Let's begin with an isoleucine, a greasy side chain on a helix, with glutamates for neighbours. It lay in the middle of the site on our target, an XRE family transcriptional regulator from Bacillota, of which this sequence may be just one domain. The binder was a nanobody of 119 residues. Every structure and every change in binding you will hear about came from computation, and none was observed in an experiment.

The target sequence: MILTEEIENSLKNEAEIDDLLKQIHDMDFSEYIHHLFEKYHLKEADIIRKSGLERTYAYKIIRGEKGKNAKDKIYRLALAMNLTQKETNHLLSLNNAGDLYPHNARDLILLNGLLKKQTVEEVNIELYNHDLEPLKD

The starting nanobody: QVQLVESGGGLVQAGGSLRLSCTASGRTFSIQSMAWFRQAPGKEREFLATVRLKDDKTYYMDSVKGRFTISRDKGKNTVYLQMDSLKPEDTAVYYCTASAEEPIPTFYWGQGTQVTVSS

Predicted starting complex, target first:
Amino acid sequence: MILTEEIENSLKNEAEIDDLLKQIHDMDFSEYIHHLFEKYHLKEADIIRKSGLERTYAYKIIRGEKGKNAKDKIYRLALAMNLTQKETNHLLSLNNAGDLYPHNARDLILLNGLLKKQTVEEVNIELYNHDLEPLKD
Amino acid sequence: QVQLVESGGGLVQAGGSLRLSCTASGRTFSIQSMAWFRQAPGKEREFLATVRLKDDKTYYMDSVKGRFTISRDKGKNTVYLQMDSLKPEDTAVYYCTASAEEPIPTFYWGQGTQVTVSS
């Protein structure tokens, strides 16, 4: 598995194209989120619990199934996993659920939550403080 | 830039009451809300209640509604958690928190105060 930035850096360092072609793999949502579980040594049960999502539904999202309010639900998982903005927006893109846009007030609060490593409850308090809708579950 | 100090914890028998307090200092003018969380041994931190300072609107988790009351002293940067009808399962470290807008919301935590409820 290889990320866009890694490909660009390898090309700048005169890496052989044949080696890069072996590494190119377009991950779908399920592949990418499982890669993140491995990268950060995370257990799915712990992440689902921290996310506050119903267990059966959370596993459907992790498998890449689309549904209502996917943005908020994917964000809950991303927050529980302590993902970066880039990783979170990548997951959102792979599910075709609009990304977090910093000039949107609600999305700015969500981005701050990722940066500060807030819990779902902390983010919901901040949303409440600004008369904004809580994270859907 | 905001410091929070909890007090009022201790040992209490089941059925008893405790009143926790939390005083904010530092750049307190930016605080928008204050809240209480708790963490029992081996469990995740649990949100309990919050009060929004601009209008004193409160919100409670169902698990503590009717037993716990959050309030504040408008003349001071102090929030209280009145805990009544305490049970052994309420045993935990209780944390005060504050959300301050600087200018993006920043969440501050106190060091916590131990509450132990014996049967």

Numbering runs sequentially along each chain, with no antibody scheme. That isoleucine was the target's I125, and the binder's F37, F47 and F107 gathered around it. The binder's CDR2 reached the target's Y128, N129 and D131, while CDR3 met N112, K116, E122 and E126. A script chose the mutations and made each mutant from the best design so far, which I'll call the working design.

We start in CDR1 with A35L, which would seem to have lowered predicted affinity for the target. Alanine had only grazed the target's I125, and leucine packed against it. But the binder's F37 lost its hold on that same isoleucine, and its W109 lost both packing and hydrogen bonding with the target's E122. The larger side chain probably crowded its neighbours out of place. The starting sequence remained the working design.

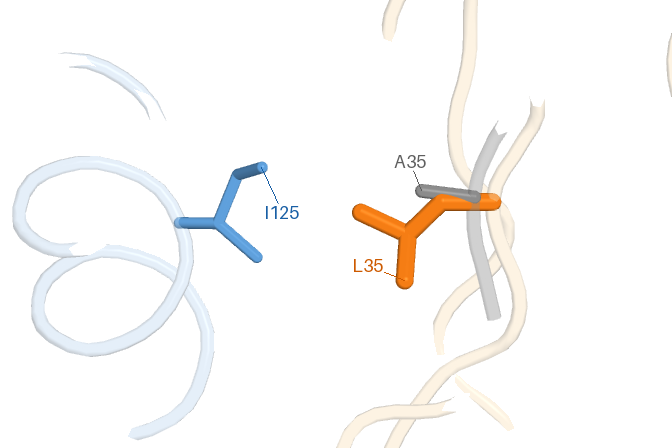
A35L beside the target's I125, with the old side chain gray, the new one orange and target residues blue, as in all the close-ups. Each close-up shows one of several predicted models, with close polar atoms joined by dashes; some don't hold up in repeat predictions, and the text doesn't count them.

The F107Y mutant, in CDR3, probably bound far less strongly, going by the prediction. Phenylalanine had lain against the target's E122, I125 and E126. Tyrosine adds only a hydroxyl, yet the complex could no longer be placed with confidence, so there were no new contacts to read. Perhaps the ring's tip had no room for a polar group.

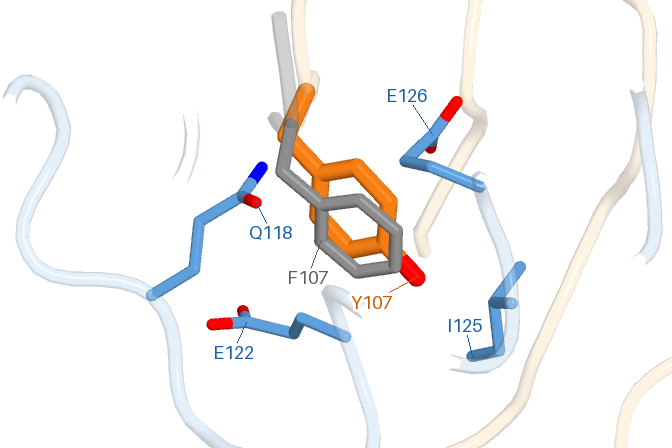
F107Y with the target's Q118, E122, I125 and E126.

The short version for A100V with T106D, both in CDR3: better predicted binding. Threonine 106 had hydrogen-bonded to the target's K116, and aspartate made that a salt bridge, pairing opposite charges. Position 100 had no lasting target contact as either alanine or valine. Elsewhere, the binder's Q32 picked up the target's E126 and N129, and its F107 reached Q118, while its P105 slipped off E126. The salt bridge is a tempting explanation, but valine might have shaped the loop, and neither mutation was tried alone. Both went into the working design.

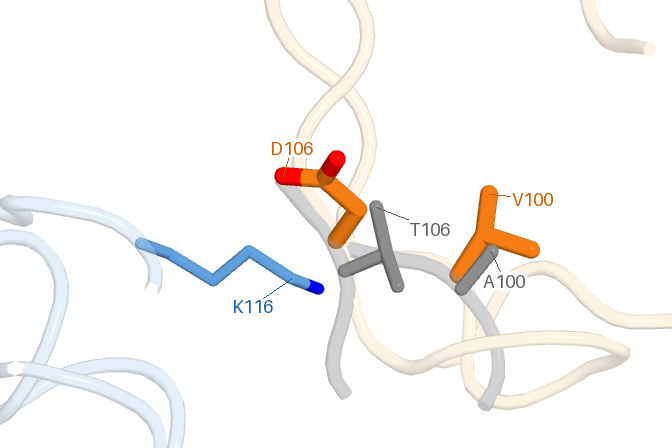
T106D and A100V, with the target's K116.

Next came K54M with F107Y, and it would seem that the pair left modelled affinity far lower. In CDR2, lysine 54 had formed a salt bridge with the target's D131, which neutral methionine cannot do. No reliable arrangement of the complex emerged. Since F107Y had done as much by itself, we learned little about position 54.

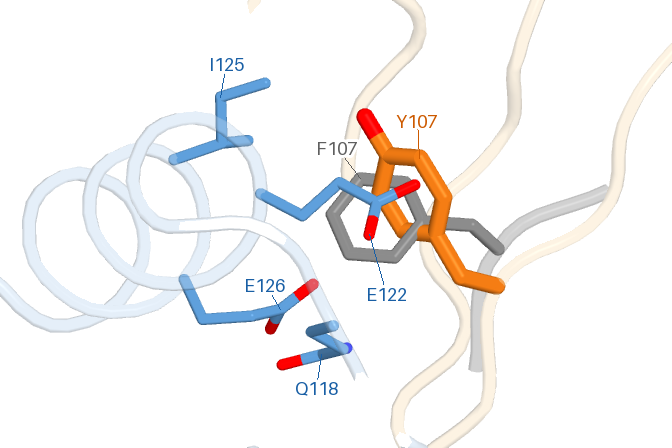
The F107Y mutation of this pair, with the target's Q118, E122, I125 and E126.

The S33A mutant, in CDR1, was predicted to bind much less strongly. Serine had hydrogen-bonded to the target's N129, whereas alanine, lacking the hydroxyl, only brushed I125 and N129. Next door, the binder's Q32 also let go of E126 and N129. In this working design, the serine may have been steadying that stretch of the loop.

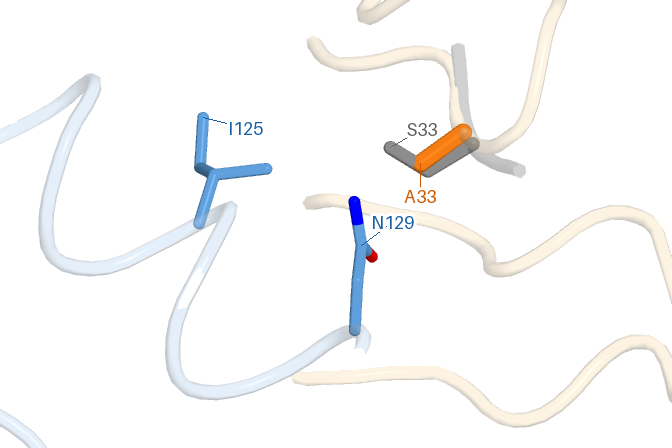
S33A with the target's I125 and N129.

The short version for F107Y, now alone on the working design that carried V100 and D106: far worse predicted binding. The phenylalanine here touched the target's Q118 as well as E122, I125 and E126, and tyrosine again left the binder's position uncertain. So the CDR3 changes had not made the hydroxyl any more welcome.

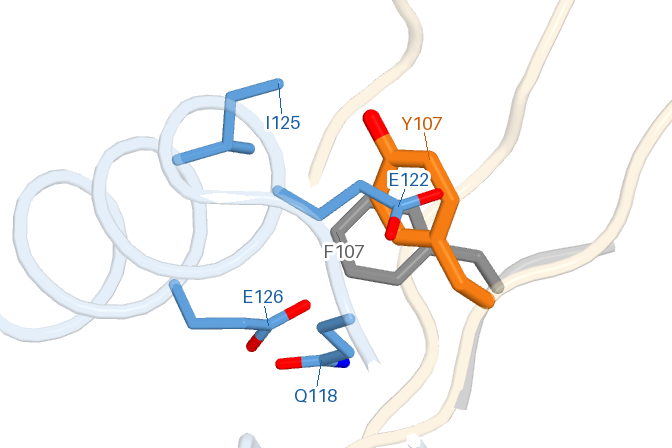
F107Y among the target's Q118, E122, I125 and E126.

It would seem that S99Y, in CDR3, reduced computed affinity. Serine had been hydrogen-bonding to the target's E126 and N129, and tyrosine packed on both instead. Meanwhile the binder's Q32 lost its contacts with those residues, and its R52 stopped packing on N129. I would infer that a large, rigid ring took up space its neighbours had been using. The serine stayed.

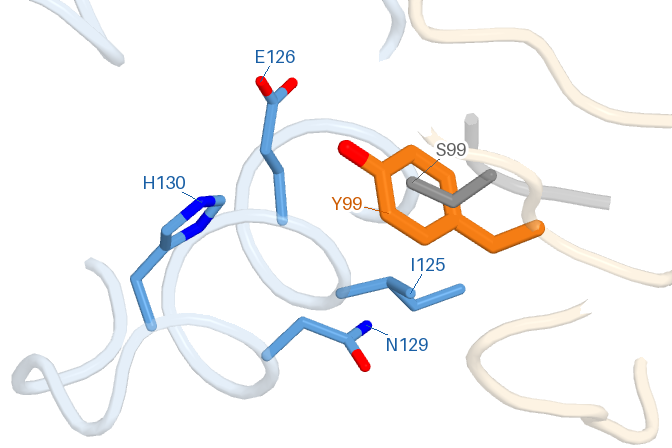
S99Y with the target's I125, E126, N129 and H130.

The F107M mutant probably bound less strongly, according to the prediction. Methionine kept the target's E122 and I125 but gave up Q118 and E126. The binder also lost the hydrogen bond from Q32 to the target's E126 and the packing of R52 on N129. A flexible chain, though hydrophobic, apparently could not cover what a flat ring had covered.

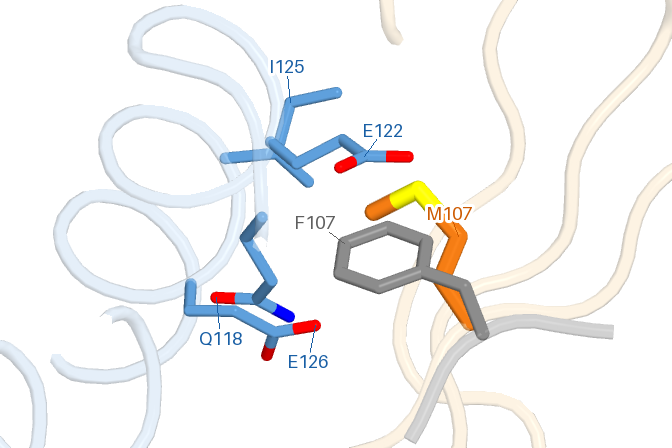
F107M with the target's Q118, E122, I125 and E126.

The short version for F107I: likely worse binding, as modelled. Of the target surface that phenylalanine had spanned, isoleucine held only E122, losing even I125, and the binder's Q32 again dropped its hydrogen bond to E126. A shorter side chain, branched near the backbone, presumably lacked the reach.

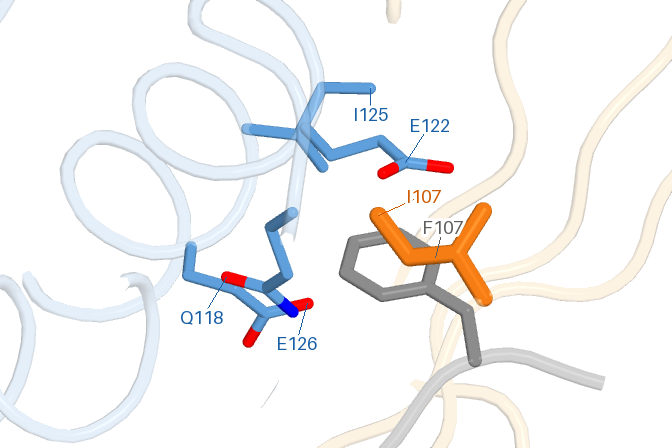
F107I with the target's Q118, E122, I125 and E126.

It would seem that F107W left predicted affinity far lower. In place of phenylalanine's broad contact from the target's Q118 to E126, tryptophan gave no trustworthy complex. Now put the substitutions side by side. The non-aromatic ones covered less of the target, and the larger, more polar rings lost a dependable fit altogether. That suggests a space closely matched to phenylalanine, which the working design kept.

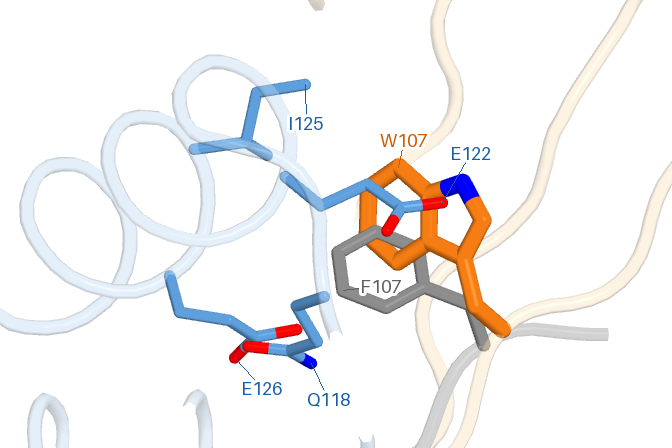
F107W with the target's Q118, E122, I125 and E126.

The mutant combining R52Q and P105Y was expected to bind far less strongly. In CDR2, arginine 52 had hydrogen-bonded to the backbone of the target's Y128, packed on N129 and formed a salt bridge with D131. Glutamine is shorter and uncharged. In CDR3, proline 105 had made a backbone hydrogen bond to the target's K116. With both replaced, the binder could not be positioned confidently, and the blame could not be divided.

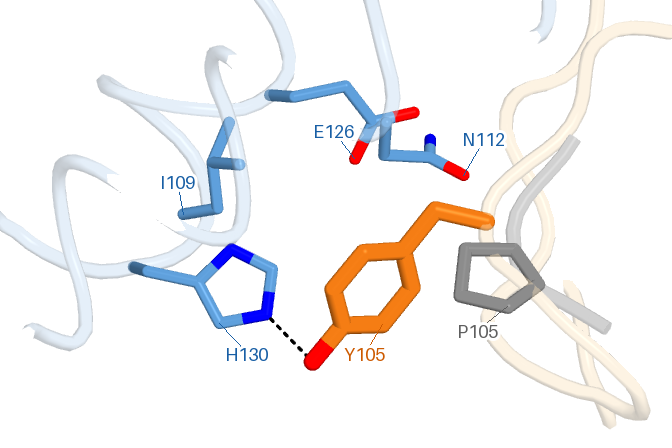
The P105Y mutation of this pair, with the target's I109, N112, E126 and H130.

The short version for P105W: likely no real change in computed binding. Tryptophan preserved the backbone hydrogen bond to the target's K116 and added packing on L108, I109, N112 and H130. The contacts don't explain why all that brought no gain. Still, a big ring could fit here, which casts some suspicion on R52Q in the previous mutant, without proving anything. Proline remained in the working design.

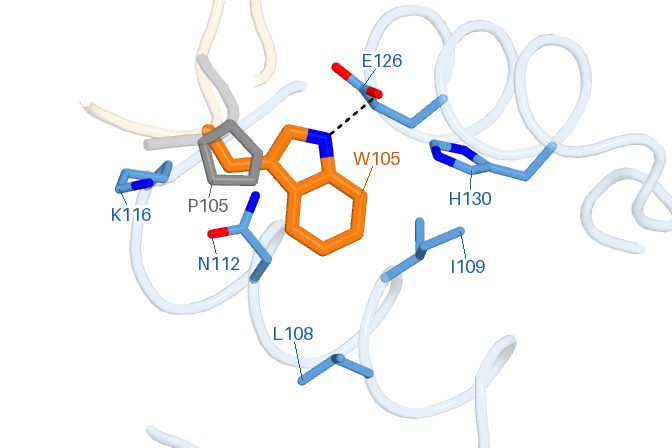
P105W with the target's L108, I109, N112, K116, E126 and H130.

It would seem that I104L, in CDR3, raised predicted affinity. Isoleucine had been barely in contact with the target's K116, while leucine settled against L108, one hydrophobic side chain on another. The binder's neighbouring P105 gained packing on N112 and E126, although its Q32 lost the hydrogen bond to E126 and its T50 came off Y128. Moving the branch one carbon outward may have let the loop sit better. L104 joined the working design.

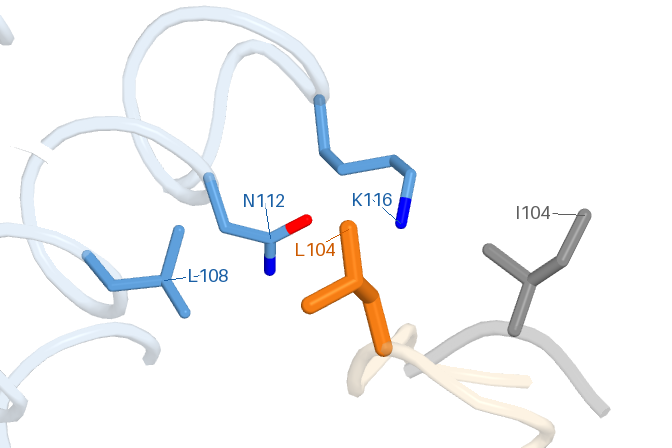
I104L with the target's L108, N112 and K116.

The D106G mutant probably bound less strongly, in the model. By now the aspartate was packing against the target's K116 rather than forming a clear salt bridge, and glycine made no steady contact. The binder's P105 lost N112 and its R52 lost packing on Y128, while its Q32, F37 and E44 picked up contacts elsewhere. Removing the side chain plausibly cost both the contact with the lysine and some stiffness in the loop. The aspartate stayed.

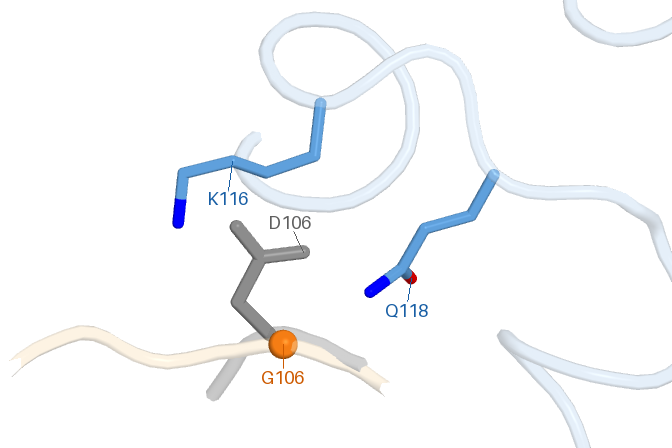
D106G with the target's K116 and Q118.

The short version for S99L: likely better binding, as predicted. Serine's hydrogen bond to the target's E126 gave way to leucine packing on E126 and N129. The binder's CDR2 adjusted too: R52 traded packing on Y128 for a hydrogen bond to the backbone of N129, and K57 took over from K54 in pairing with the target's D131. Remember that tyrosine had touched the same target residues and fared worse, albeit in an earlier working design. The difference was probably size and shape, with leucine filling the space more comfortably. L99 was carried forward.

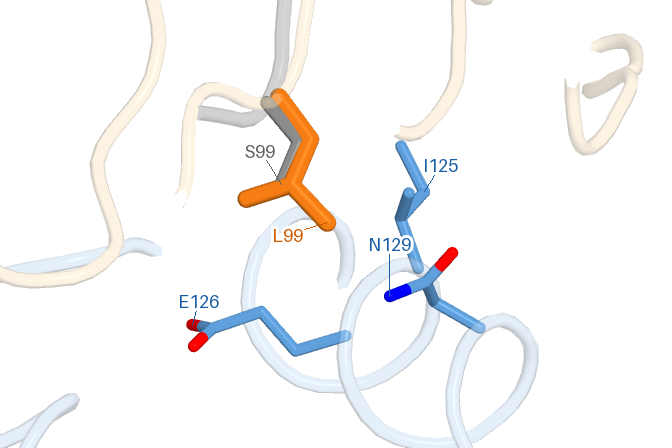
S99L with the target's I125, E126 and N129.

It would seem that S33A with E101D left computed affinity about where it was. Alanine 33 again gave up the hydrogen bond to the target's N129. In CDR3, glutamate 101 had hydrogen-bonded to the target's N129 and H130, and the shorter aspartate kept no steady contact. The contacts don't account for this outcome, given how costly S33A had been before. Perhaps the serine mattered less with L99 now packing on N129, or perhaps E101D compensated in some unseen way. Neither mutation was kept.

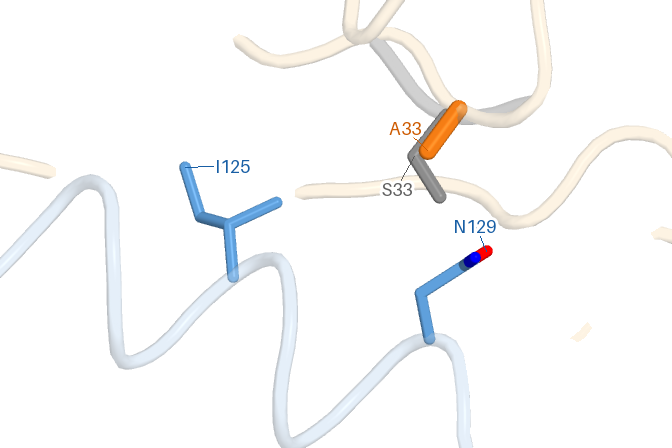
The S33A mutation of this pair, with the target's I125 and N129.

The T50E mutant, in CDR2, was predicted to bind less strongly. Threonine had only skimmed the target's I125 and Y128, and glutamate packed on I125, bringing a negative charge up to a hydrophobic residue on an already acidic helix. The binder's R52 lost its bond to the backbone of N129, its K57 lost D131, and its L104 came off K116. New contacts from its E44 and P105 apparently did not make up for that.

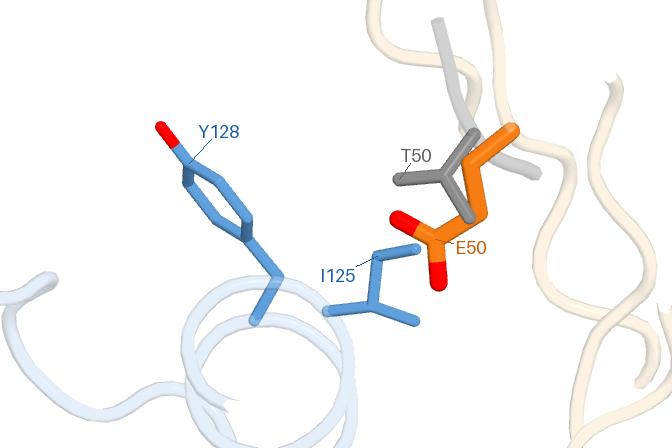
T50E with the target's I125 and Y128.

So the best design overall was the one reached with S99L. It carried S99L, A100V, I104L and T106D, all in CDR3, and it was predicted to bind far better than the start, with a confidently modelled interface.

Its sequence: QVQLVESGGGLVQAGGSLRLSCTASGRTFSIQSMAWFRQAPGKEREFLATVRLKDDKTYYMDSVKGRFTISRDKGKNTVYLQMDSLKPEDTAVYYCTALVEEPLPDFYWGQGTQVTVSS

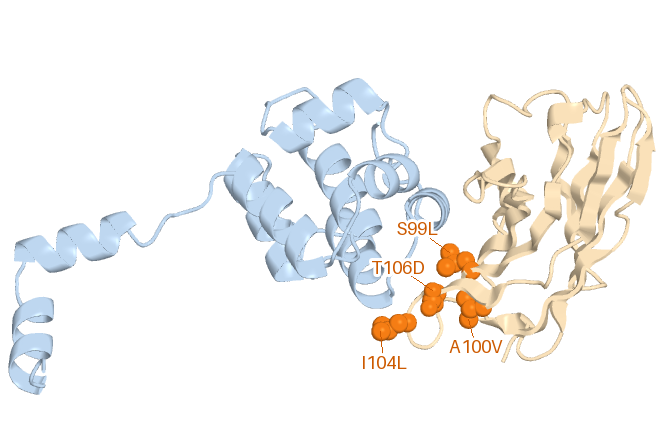
The whole final complex, with the target pale blue, the binder pale orange and the side chains that differ from the start as orange spheres.

What, then, did this target want? The predictions favored a hydrophobic cover over its I125, supplied by the binder's F37, F47 and F107, with W109 holding the target's E122 alongside. Position 107 was the most demanding of those explored, preferring phenylalanine to every replacement tried. In CDR3 they favored leucine at 99, against the target's E126 and N129, and leucine at 104, which ended up against K116. Aspartate at 106 also faced that lysine, and had arrived together with valine at 100.

Around this centre, the favored design kept polar partners: the binder's R52 and K57 for the target's D131, its E44 for R49, and its S33 and E101 for N129, though the serine's value seemed to depend on context. The predictions went against leucine at 35, glutamate at 50, tyrosine at 99 and glycine at 106. Above all, they favored side chains that fitted without displacing their neighbours, since simply touching more of the target was often not enough.